# Tuning a nanobody against a Thermoprotei transcription elongation factor

The starting design is a 116-residue nanobody (VHH), and the model cannot place it with confidence on its target, a transcription elongation factor from Thermoprotei. Every structure and effect on binding described here comes from computation rather than experiment.

Target sequence: MGRRRKKYKKVIRKVRRIPSVFQCPNCGSRSLTIEFNKGFDEEGRKIAVIRCGTCGLRAEMHVPEIYETVDVYGKFIDRFTEGTIEITFVKKVEEEVPEFTGEI

Starting nanobody: EVQLVESGGGQVETGGSLRLSCQASGSTSSILIMAWFRQRPGKEREFVATILIKSDKRTYGSSVKGRFTISRDNAKSTVYLQMNSLKPEDTAVYYCYAFTRLDVSWGQGTQVTVSS

A model of the two together, with the target as the first chain:
Amino acid sequence: MGRRRKKYKKVIRKVRRIPSVFQCPNCGSRSLTIEFNKGFDEEGRKIAVIRCGTCGLRAEMHVPEIYETVDVYGKFIDRFTEGTIEITFVKKVEEEVPEFTGEI
Amino acid sequence: EVQLVESGGGQVETGGSLRLSCQASGSTSSILIMAWFRQRPGKEREFVATILIKSDKRTYGSSVKGRFTISRDNAKSTVYLQMNSLKPEDTAVYYCYAFTRLDVSWGQGTQVTVSS
């Protein structure tokens, strides 16, 4: 009868570098970052904030707690290309551009 | 892999019109997004117009909204930028952009010069 604890021991994924930045679908720059807020929503999901440091793209997604940034990126690309996620833009240069909030 | 070739640039007077074309080749069925960017003299490359291939949703930069129209011809794997009411500040190199899940592609750029 052996010790059988072998499963939940995270199978070391083949030791890959998980990207700290991703390619932005809006501008093509490798400047998209994904960070998780500290809280959870009412359904226990974490809140991922997606930002592009080059074009100012910003989006939010509520994702299962198990999600890593790479999983968020995949989901974001799906929704971005389908047009089913709300995107806003945060610019450093302060041109007078109306801000849209609360849009679909 | 996708390759992009722009055409249709040139010189035009203020108030005039030009139509840019961008023909894609290679793995064109993998393209999810096509867009136009531009780089004005002394400025960084900036967004002009986007079309999402799946939903056909189109978005424009604020400085060109109402004057520029992005469109496509799927049979030719070609995207167009119709530029109307051109102004001197539209003078730039215009770049075509394609996004796939694997990579992005940029065209070589085409010069648009709007004279007073």
């Amino acid at each position: 009868m052996g010790r059988r604890r072998k499963k939940y021991k995270k199978v070391i994924r083949k030791v890959r570098r998980i990207p700290s930045v991703f390619q932005c679908p809006n501008c093509g720059s490798r400047s998209l970052t994904i960070e998780f807020n500290k809280g959870f929503d009412e359904e226990g999901r974490k809140i991922a904030v997606i930002r592009c440091g080059t074009c100012g793209l910003r989006a939010e997604m509520h994702v299962p707690e198990i999600y890593e940034t790479v999983d968020v990126y995949g989901k974001f690309i799906d929704r971005f290309t389908e047009g089913t996620i709300e995107i806003t833009f945060v610019k450093k240069v302060e041109e007078e551009v109306p801000e849209f909030t609360g849009e679909i | 892999e996708v390759q992009l070739v722009e055409s249709g640039g040139g010189q035009v007077e203020t108030g005039g019109s030009l139509r840019l074309s961008c023909q894609a080749s290679g793995s064109t069925s993998s393209i999810l997004i096509m867009a136009w960017f531009r780089q004005r003299p002394g400025k960084e490359r900036e967004f002009v117009a986007t079309i999402l291939i799946k939903s056909d949703k189109r978005t424009y930069g604020s400085s060109v909204k109402g004057r520029f129209t992005i469109s496509r011809d799927n049979a030719k794997s070609t995207v167009y930028l119709q530029m109307n009411s051109l102004k001197p500040e539209d003078t730039a190199v215009y770049y075509c952009y394609a996004f796939t899940r694997l990579d992005v592609s940029w065209g070589q750029g085409t010069q648009v010069t709007v004279s007073s």

Numbering runs sequentially along each chain and follows no antibody scheme. Each candidate is made from, and compared with, the working design, meaning the best one so far.

## 1. L32N and I33Q

When L32N and I33Q are applied together, contact with the target should weaken. Both replacements trade greasy CDR1 side chains for polar amides, which are costly to bury without hydrogen-bond partners. Neither version has a reliable pose, though, so no contact explains the result. The starting sequence remains the working design.

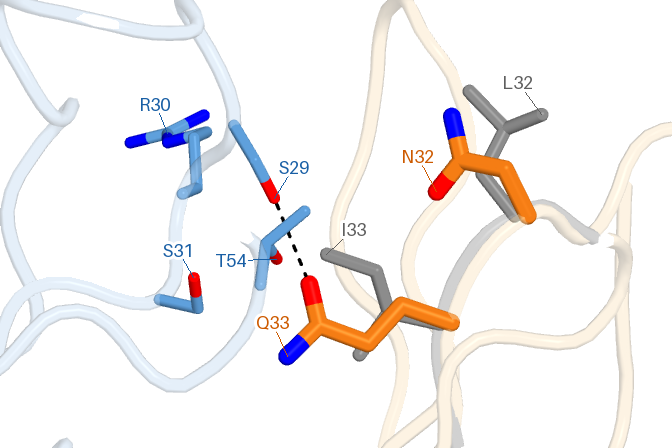
I33Q and L32N near target Ser29, Arg30, Ser31 and Thr54, with the old binder laid onto the new pose (old side chains gray, new ones orange, target residues blue). Dashes in these pictures mark polar contacts in a single prediction; the text goes by what most predictions agree on, which may be fewer bonds.

## 2. L32I and V104A

The calculations indicate that L32I with V104A disfavors complex formation. The first moves a side-chain branch closer to the CDR1 backbone, and the second trims a hydrophobic residue in CDR3. The pose stays uncertain and the effects cannot be separated. Both are dropped.

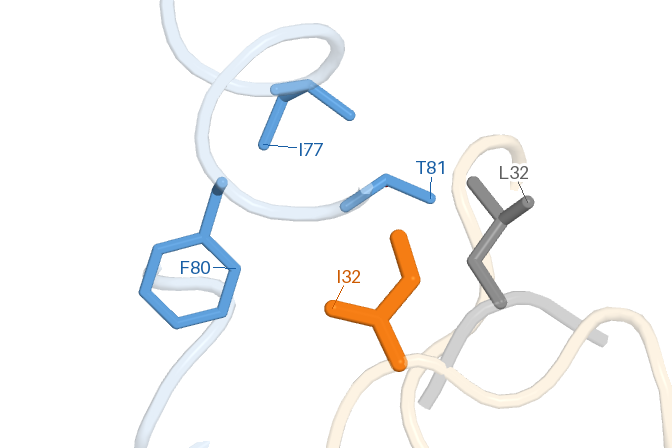
L32I beside target Ile77, Phe80 and Thr81.

## 3. S55N

In silico, S55N should raise affinity for the target. The nanobody now has a credible pose, with Asn55 in CDR2 just grazing target Glu82. Asparagine reaches farther than serine and offers an amide for hydrogen bonding, but so light a touch hardly explains the gain. S55N joins the working design.

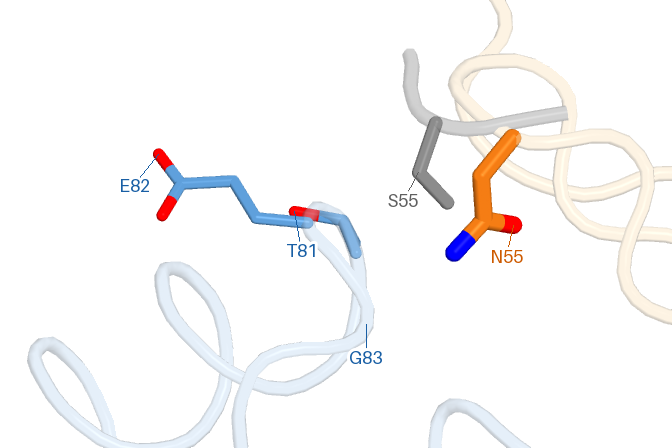
S55N beside target Thr81, Glu82 and Gly83.

## 4. Y97K

Scoring Y97K suggests much poorer binding. In the working design, Tyr97 in CDR3 hydrogen-bonds to the backbone of target Pro25 and rests against Cys27 and Gly28. With lysine, the model no longer settles on a pose. A flexible, charged chain is probably a poor substitute for a flat ring on this uncharged stretch of loop, so Tyr97 stays.

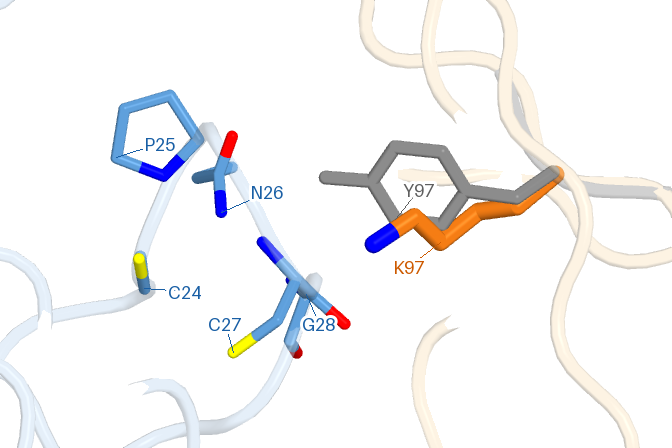
Y97K near target Cys24 through Gly28, with the variant laid onto the earlier design's pose.

## 5. T59I and F99Y

With T59I and F99Y applied, contact with the target should strengthen greatly. In CDR2, Thr59 has no consistent partner, whereas Ile59 packs against target Phe89, a natural match for a hydrophobic side chain. In CDR3, Phe99 touches target Pro25 and Ile77, while Tyr99 keeps only Pro25.

The nanobody's framework also engages: Phe37 meets target Asn26, and Phe47 meets Asn26 and Phe89. Binder Val104 loses target Gln23. The broader packing plausibly explains the gain, although this candidate cannot divide the credit between the replacements. Both are carried forward.

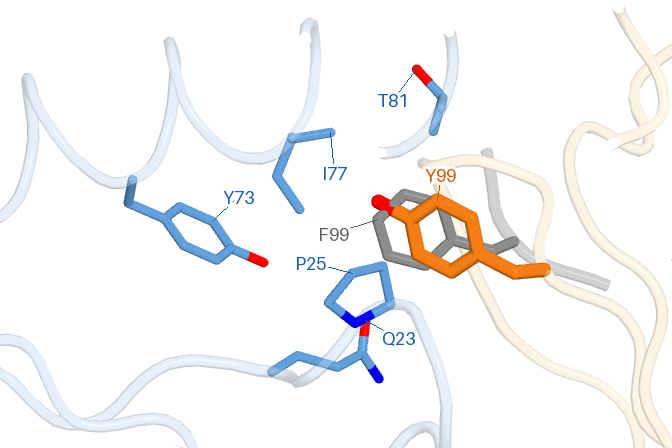
F99Y among target Gln23, Pro25, Tyr73, Ile77 and Thr81.

## 6. Y97F

By calculation, Y97F disfavors complex formation. Binder Tyr97 now lies along the target loop from Pro25 to Gly28 and hydrogen-bonds to the backbone of Pro25 and Gly28. Phenylalanine still covers Asn26, Cys27 and Gly28, but loses those bonds and the packing on Pro25. Binder Tyr99 picks up target Thr81, evidently without making up the difference.

Read alongside Y97K, this suggests that the ring supplies the fit and the hydroxyl fastens it to the target backbone. Tyr97 is kept.

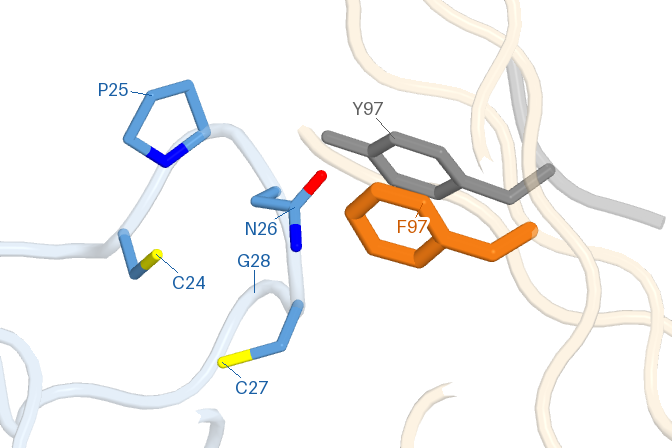
Y97F beside target Cys24, Pro25, Asn26, Cys27 and Gly28.

## 7. N55Y

In silico, N55Y should lower affinity sharply. In the current working design, CDR2's Asn55 hydrogen-bonds to the backbone of target Glu82. Tyrosine merely leans on that residue, and neighboring binder Lys54 loses its own contact with it. The likely lesson is one of reach: asparagine puts a polar group at the right distance, where serine may be too short and tyrosine too bulky. Asn55 remains.

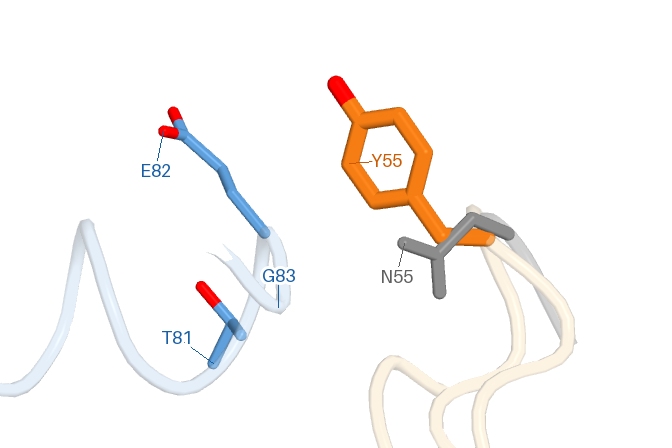
N55Y beside target Thr81, Glu82 and Gly83.

## 8. Y99L

Scoring Y99L points to far poorer binding. Tyr99 in CDR3 packs against target Pro25, and with leucine the complex has no dependable pose. Aromatic faces often stack well on proline rings, so shape may matter more here than hydrophobicity alone. The working design keeps Tyr99.

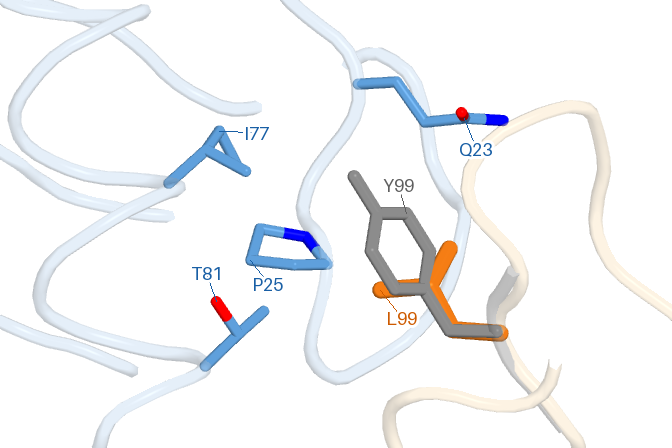
Y99L near target Gln23, Pro25, Ile77 and Thr81, with the variant laid onto the earlier design's pose.

## 9. T50S and K54Y

When T50S and K54Y are combined, contact with the target should weaken markedly. Beforehand, these CDR2 positions both reach the target: Thr50 hydrogen-bonds to Asn26, and Lys54 lies against Glu82. Afterward, the placement is unreliable. Serine keeps a hydroxyl but lacks the methyl that may orient it, while tyrosine removes a positive charge beside an acidic residue. Either could be responsible, and neither is retained.

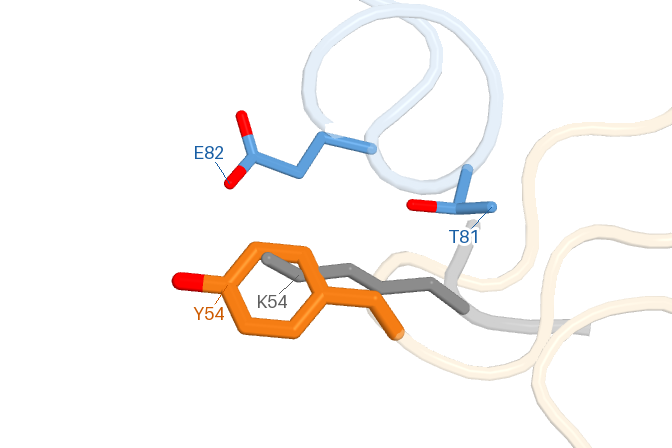
K54Y beside target Thr81 and Glu82.

## 10. Y99H

The calculations indicate that Y99H strongly disfavors complex formation. The nanobody adopts a different pose, with CDR3's His99 against target Phe22 and Tyr73 in place of tyrosine's contact with Pro25. Histidine is aromatic, but its smaller, more polar ring apparently cannot hold the original arrangement. These new contacts belong to a less favorable model, and Tyr99 stays.

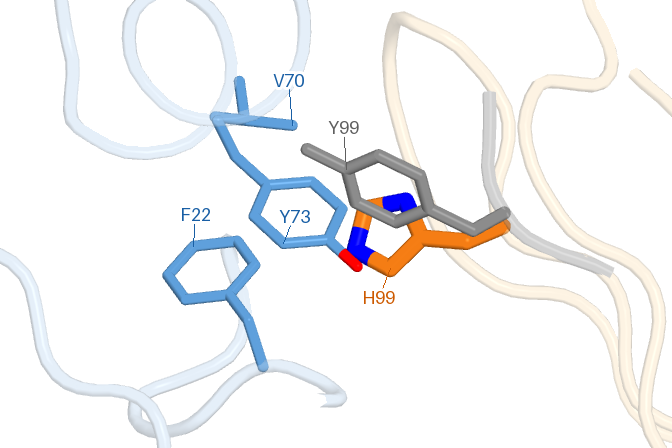
Y99H near target Phe22, Val70 and Tyr73, with the old binder laid onto the new pose.

## 11. A35Y

In silico, A35Y should cut affinity substantially. Ala35, at the end of CDR1, only brushes target Asn26, and tyrosine leaves the pose unresolved. A light contact need not mean spare room. Binder Phe37, Phe47, Thr50 and Tyr97 already surround Asn26, so a large ring probably crowds them. Alanine is retained.

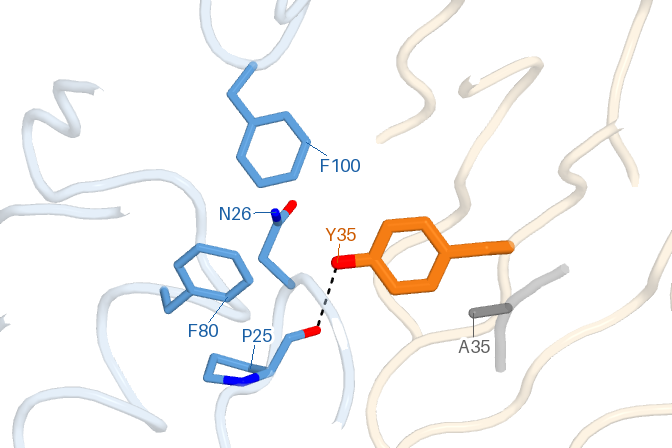
A35Y with target Pro25, Asn26, Phe80 and Phe100.

## 12. I33T

Scoring I33T suggests poorer binding. Ile33 in CDR1 packs against target Pro25, Phe80 and Thr81, whereas threonine only skims Pro25 and Phe80. Elsewhere, binder Leu52 gains packing on target Phe80 and Tyr99 on Thr81, while Lys54 loses Glu82 and Val104 loses Gly28.

Threonine branches like isoleucine but is shorter and polar, so it likely underfills this largely hydrophobic patch. Ile33 stays.

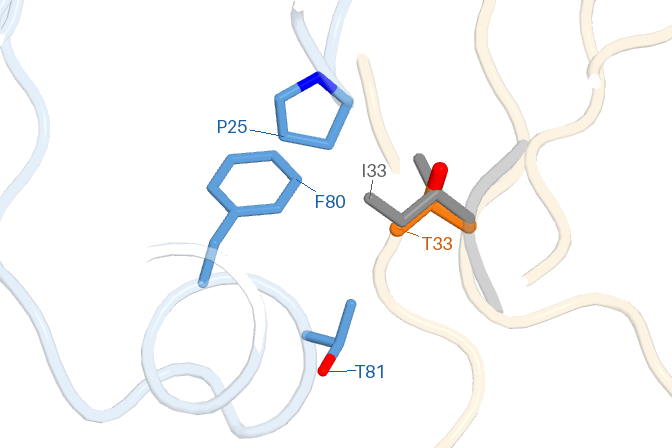
I33T beside target Pro25, Phe80 and Thr81.

## 13. L52I

When L52I is applied, contact with the target should strengthen. Leu52 in CDR2 makes only glancing contact with target Phe80, Thr81 and Gly83, while isoleucine packs against all of them. The side chains have the same volume, so branching nearer the backbone appears to fit this helix end better.

More of CDR2 engages too. Asn55 gains a hydrogen bond to the backbone of target Gly83, Lys57 gains one to the backbone of Ile85, and Ile59 reaches Ile87. Although binder Ile33 loses target Pro25 and Val104 loses Gly28, the balance is favorable, and L52I enters the working design.

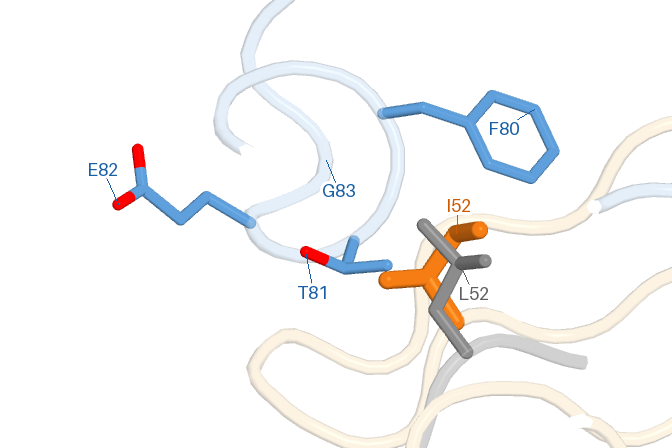
L52I beside target Phe80, Thr81, Glu82 and Gly83.

## 14. I33F

By calculation, I33F heavily disfavors complex formation. CDR1's Ile33 rests on target Phe80, and pairing aromatic rings there might sound attractive, but the variant cannot be placed with any certainty. Together with I33T, this suggests a site that suits a medium hydrophobic side chain, with phenylalanine too large or rigid. Ile33 is kept.

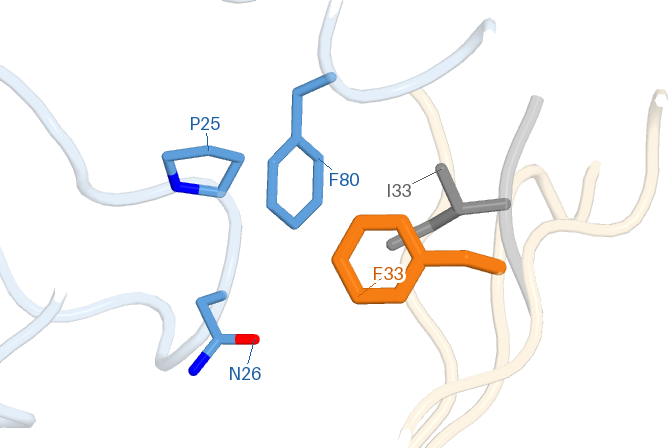
I33F beside target Pro25, Asn26 and Phe80.

## 15. Y99F

In silico, Y99F should lower affinity. This restores the original CDR3 residue while leaving Ile59 in place. Like tyrosine, Phe99 packs on target Pro25 and Thr81, and it adds Ile77. However, binder Ile52 loses target Phe80, and Arg101 loses its hydrogen bond to Thr81.

The hydroxyl therefore appears useful in this background. It has no evident hydrogen bond to the target, so it may act by positioning its neighbors. Tyr99 remains.

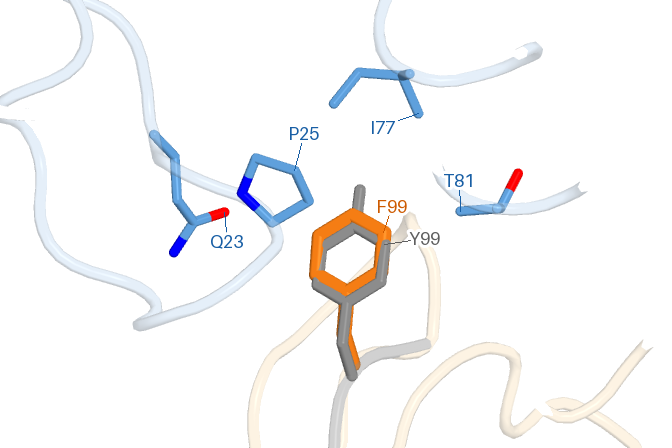
Y99F among target Gln23, Pro25, Ile77 and Thr81.

## 16. Y99I

Scoring Y99I suggests much poorer binding. Tyr99's packing on target Pro25 and Thr81 gives way to an uncertain pose, as happens with leucine. Of the residues tried at this CDR3 position, only tyrosine and phenylalanine hold the arrangement, which points to a need for a six-membered aromatic ring. The replacement is dropped.

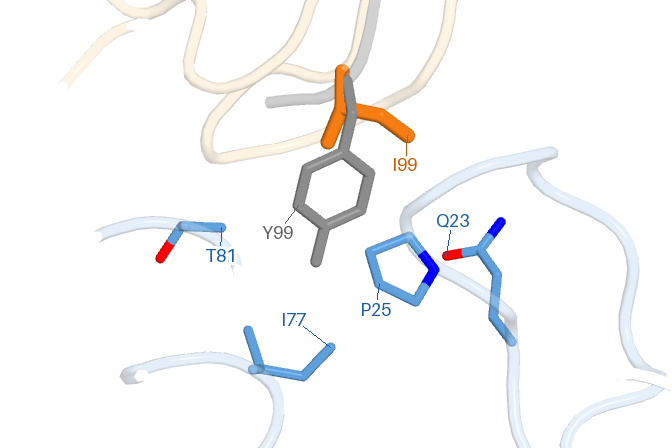
Y99I near target Gln23, Pro25, Ile77 and Thr81, with the variant laid onto the earlier design's pose.

## 17. K54R

With K54R applied, contact with the target should persist essentially unchanged. Lysine and arginine both lie against target Glu82 from CDR2, and neither forms a modelled salt bridge. Either long, positive side chain seems acceptable. With no clear gain, the working design keeps Lys54.

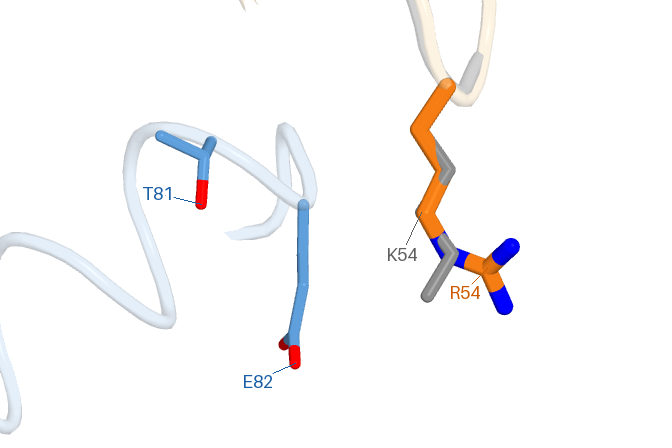
K54R beside target Thr81 and Glu82.

## What the target wants from a binder

The best design overall is candidate 13, carrying L52I, S55N, T59I and F99Y. It has a confidently modelled interface and is predicted to bind far better than the start.

Final nanobody: EVQLVESGGGQVETGGSLRLSCQASGSTSSILIMAWFRQRPGKEREFVATIIIKNDKRIYGSSVKGRFTISRDNAKSTVYLQMNSLKPEDTAVYYCYAYTRLDVSWGQGTQVTVSS

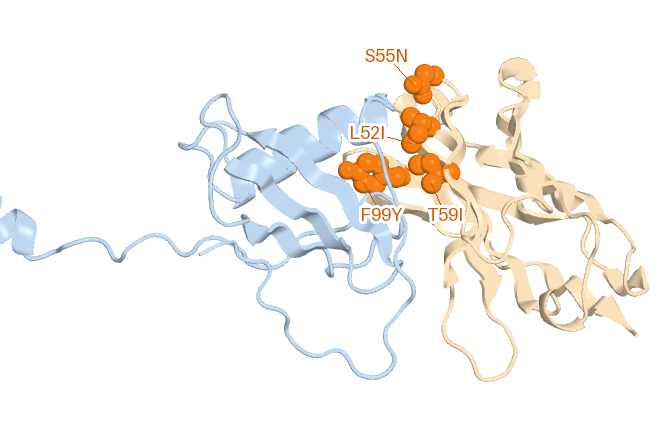
The whole final complex, with the target pale blue, the binder pale orange and side chains that differ from the start shown as orange spheres.

On the target loop from Pro25 to Gly28, the predictions favor aromatic packing with well-placed hydroxyls. Binder Tyr97 covers the loop and hydrogen-bonds to its backbone, while Tyr99 spans Pro25 and Thr81. Around target Asn26, binder Thr50 supplies a hydrogen bond, framework Phe37 and Phe47 supply packing, and position 35 is best left small.

At the helix end around target Phe80 and Thr81, they favor medium hydrophobic side chains, particularly binder Ile33 and Ile52, with Leu32 alongside. Just beyond, binder Asn55 and Lys57 hydrogen-bond to exposed target backbone, position 54 accepts lysine or arginine, and Ile59 covers target Ile87 and Phe89. Modelled salt bridges join binder Arg101 to target Asp78 and binder Glu44 to target Lys92, though neither binder position is varied here.

The predictions argue against bulky rings at binder positions 33, 35 and 55, a small polar residue at 33, lysine at 97, and aliphatic residues or histidine at 99. They also favor keeping the hydroxyl on both Tyr97 and Tyr99.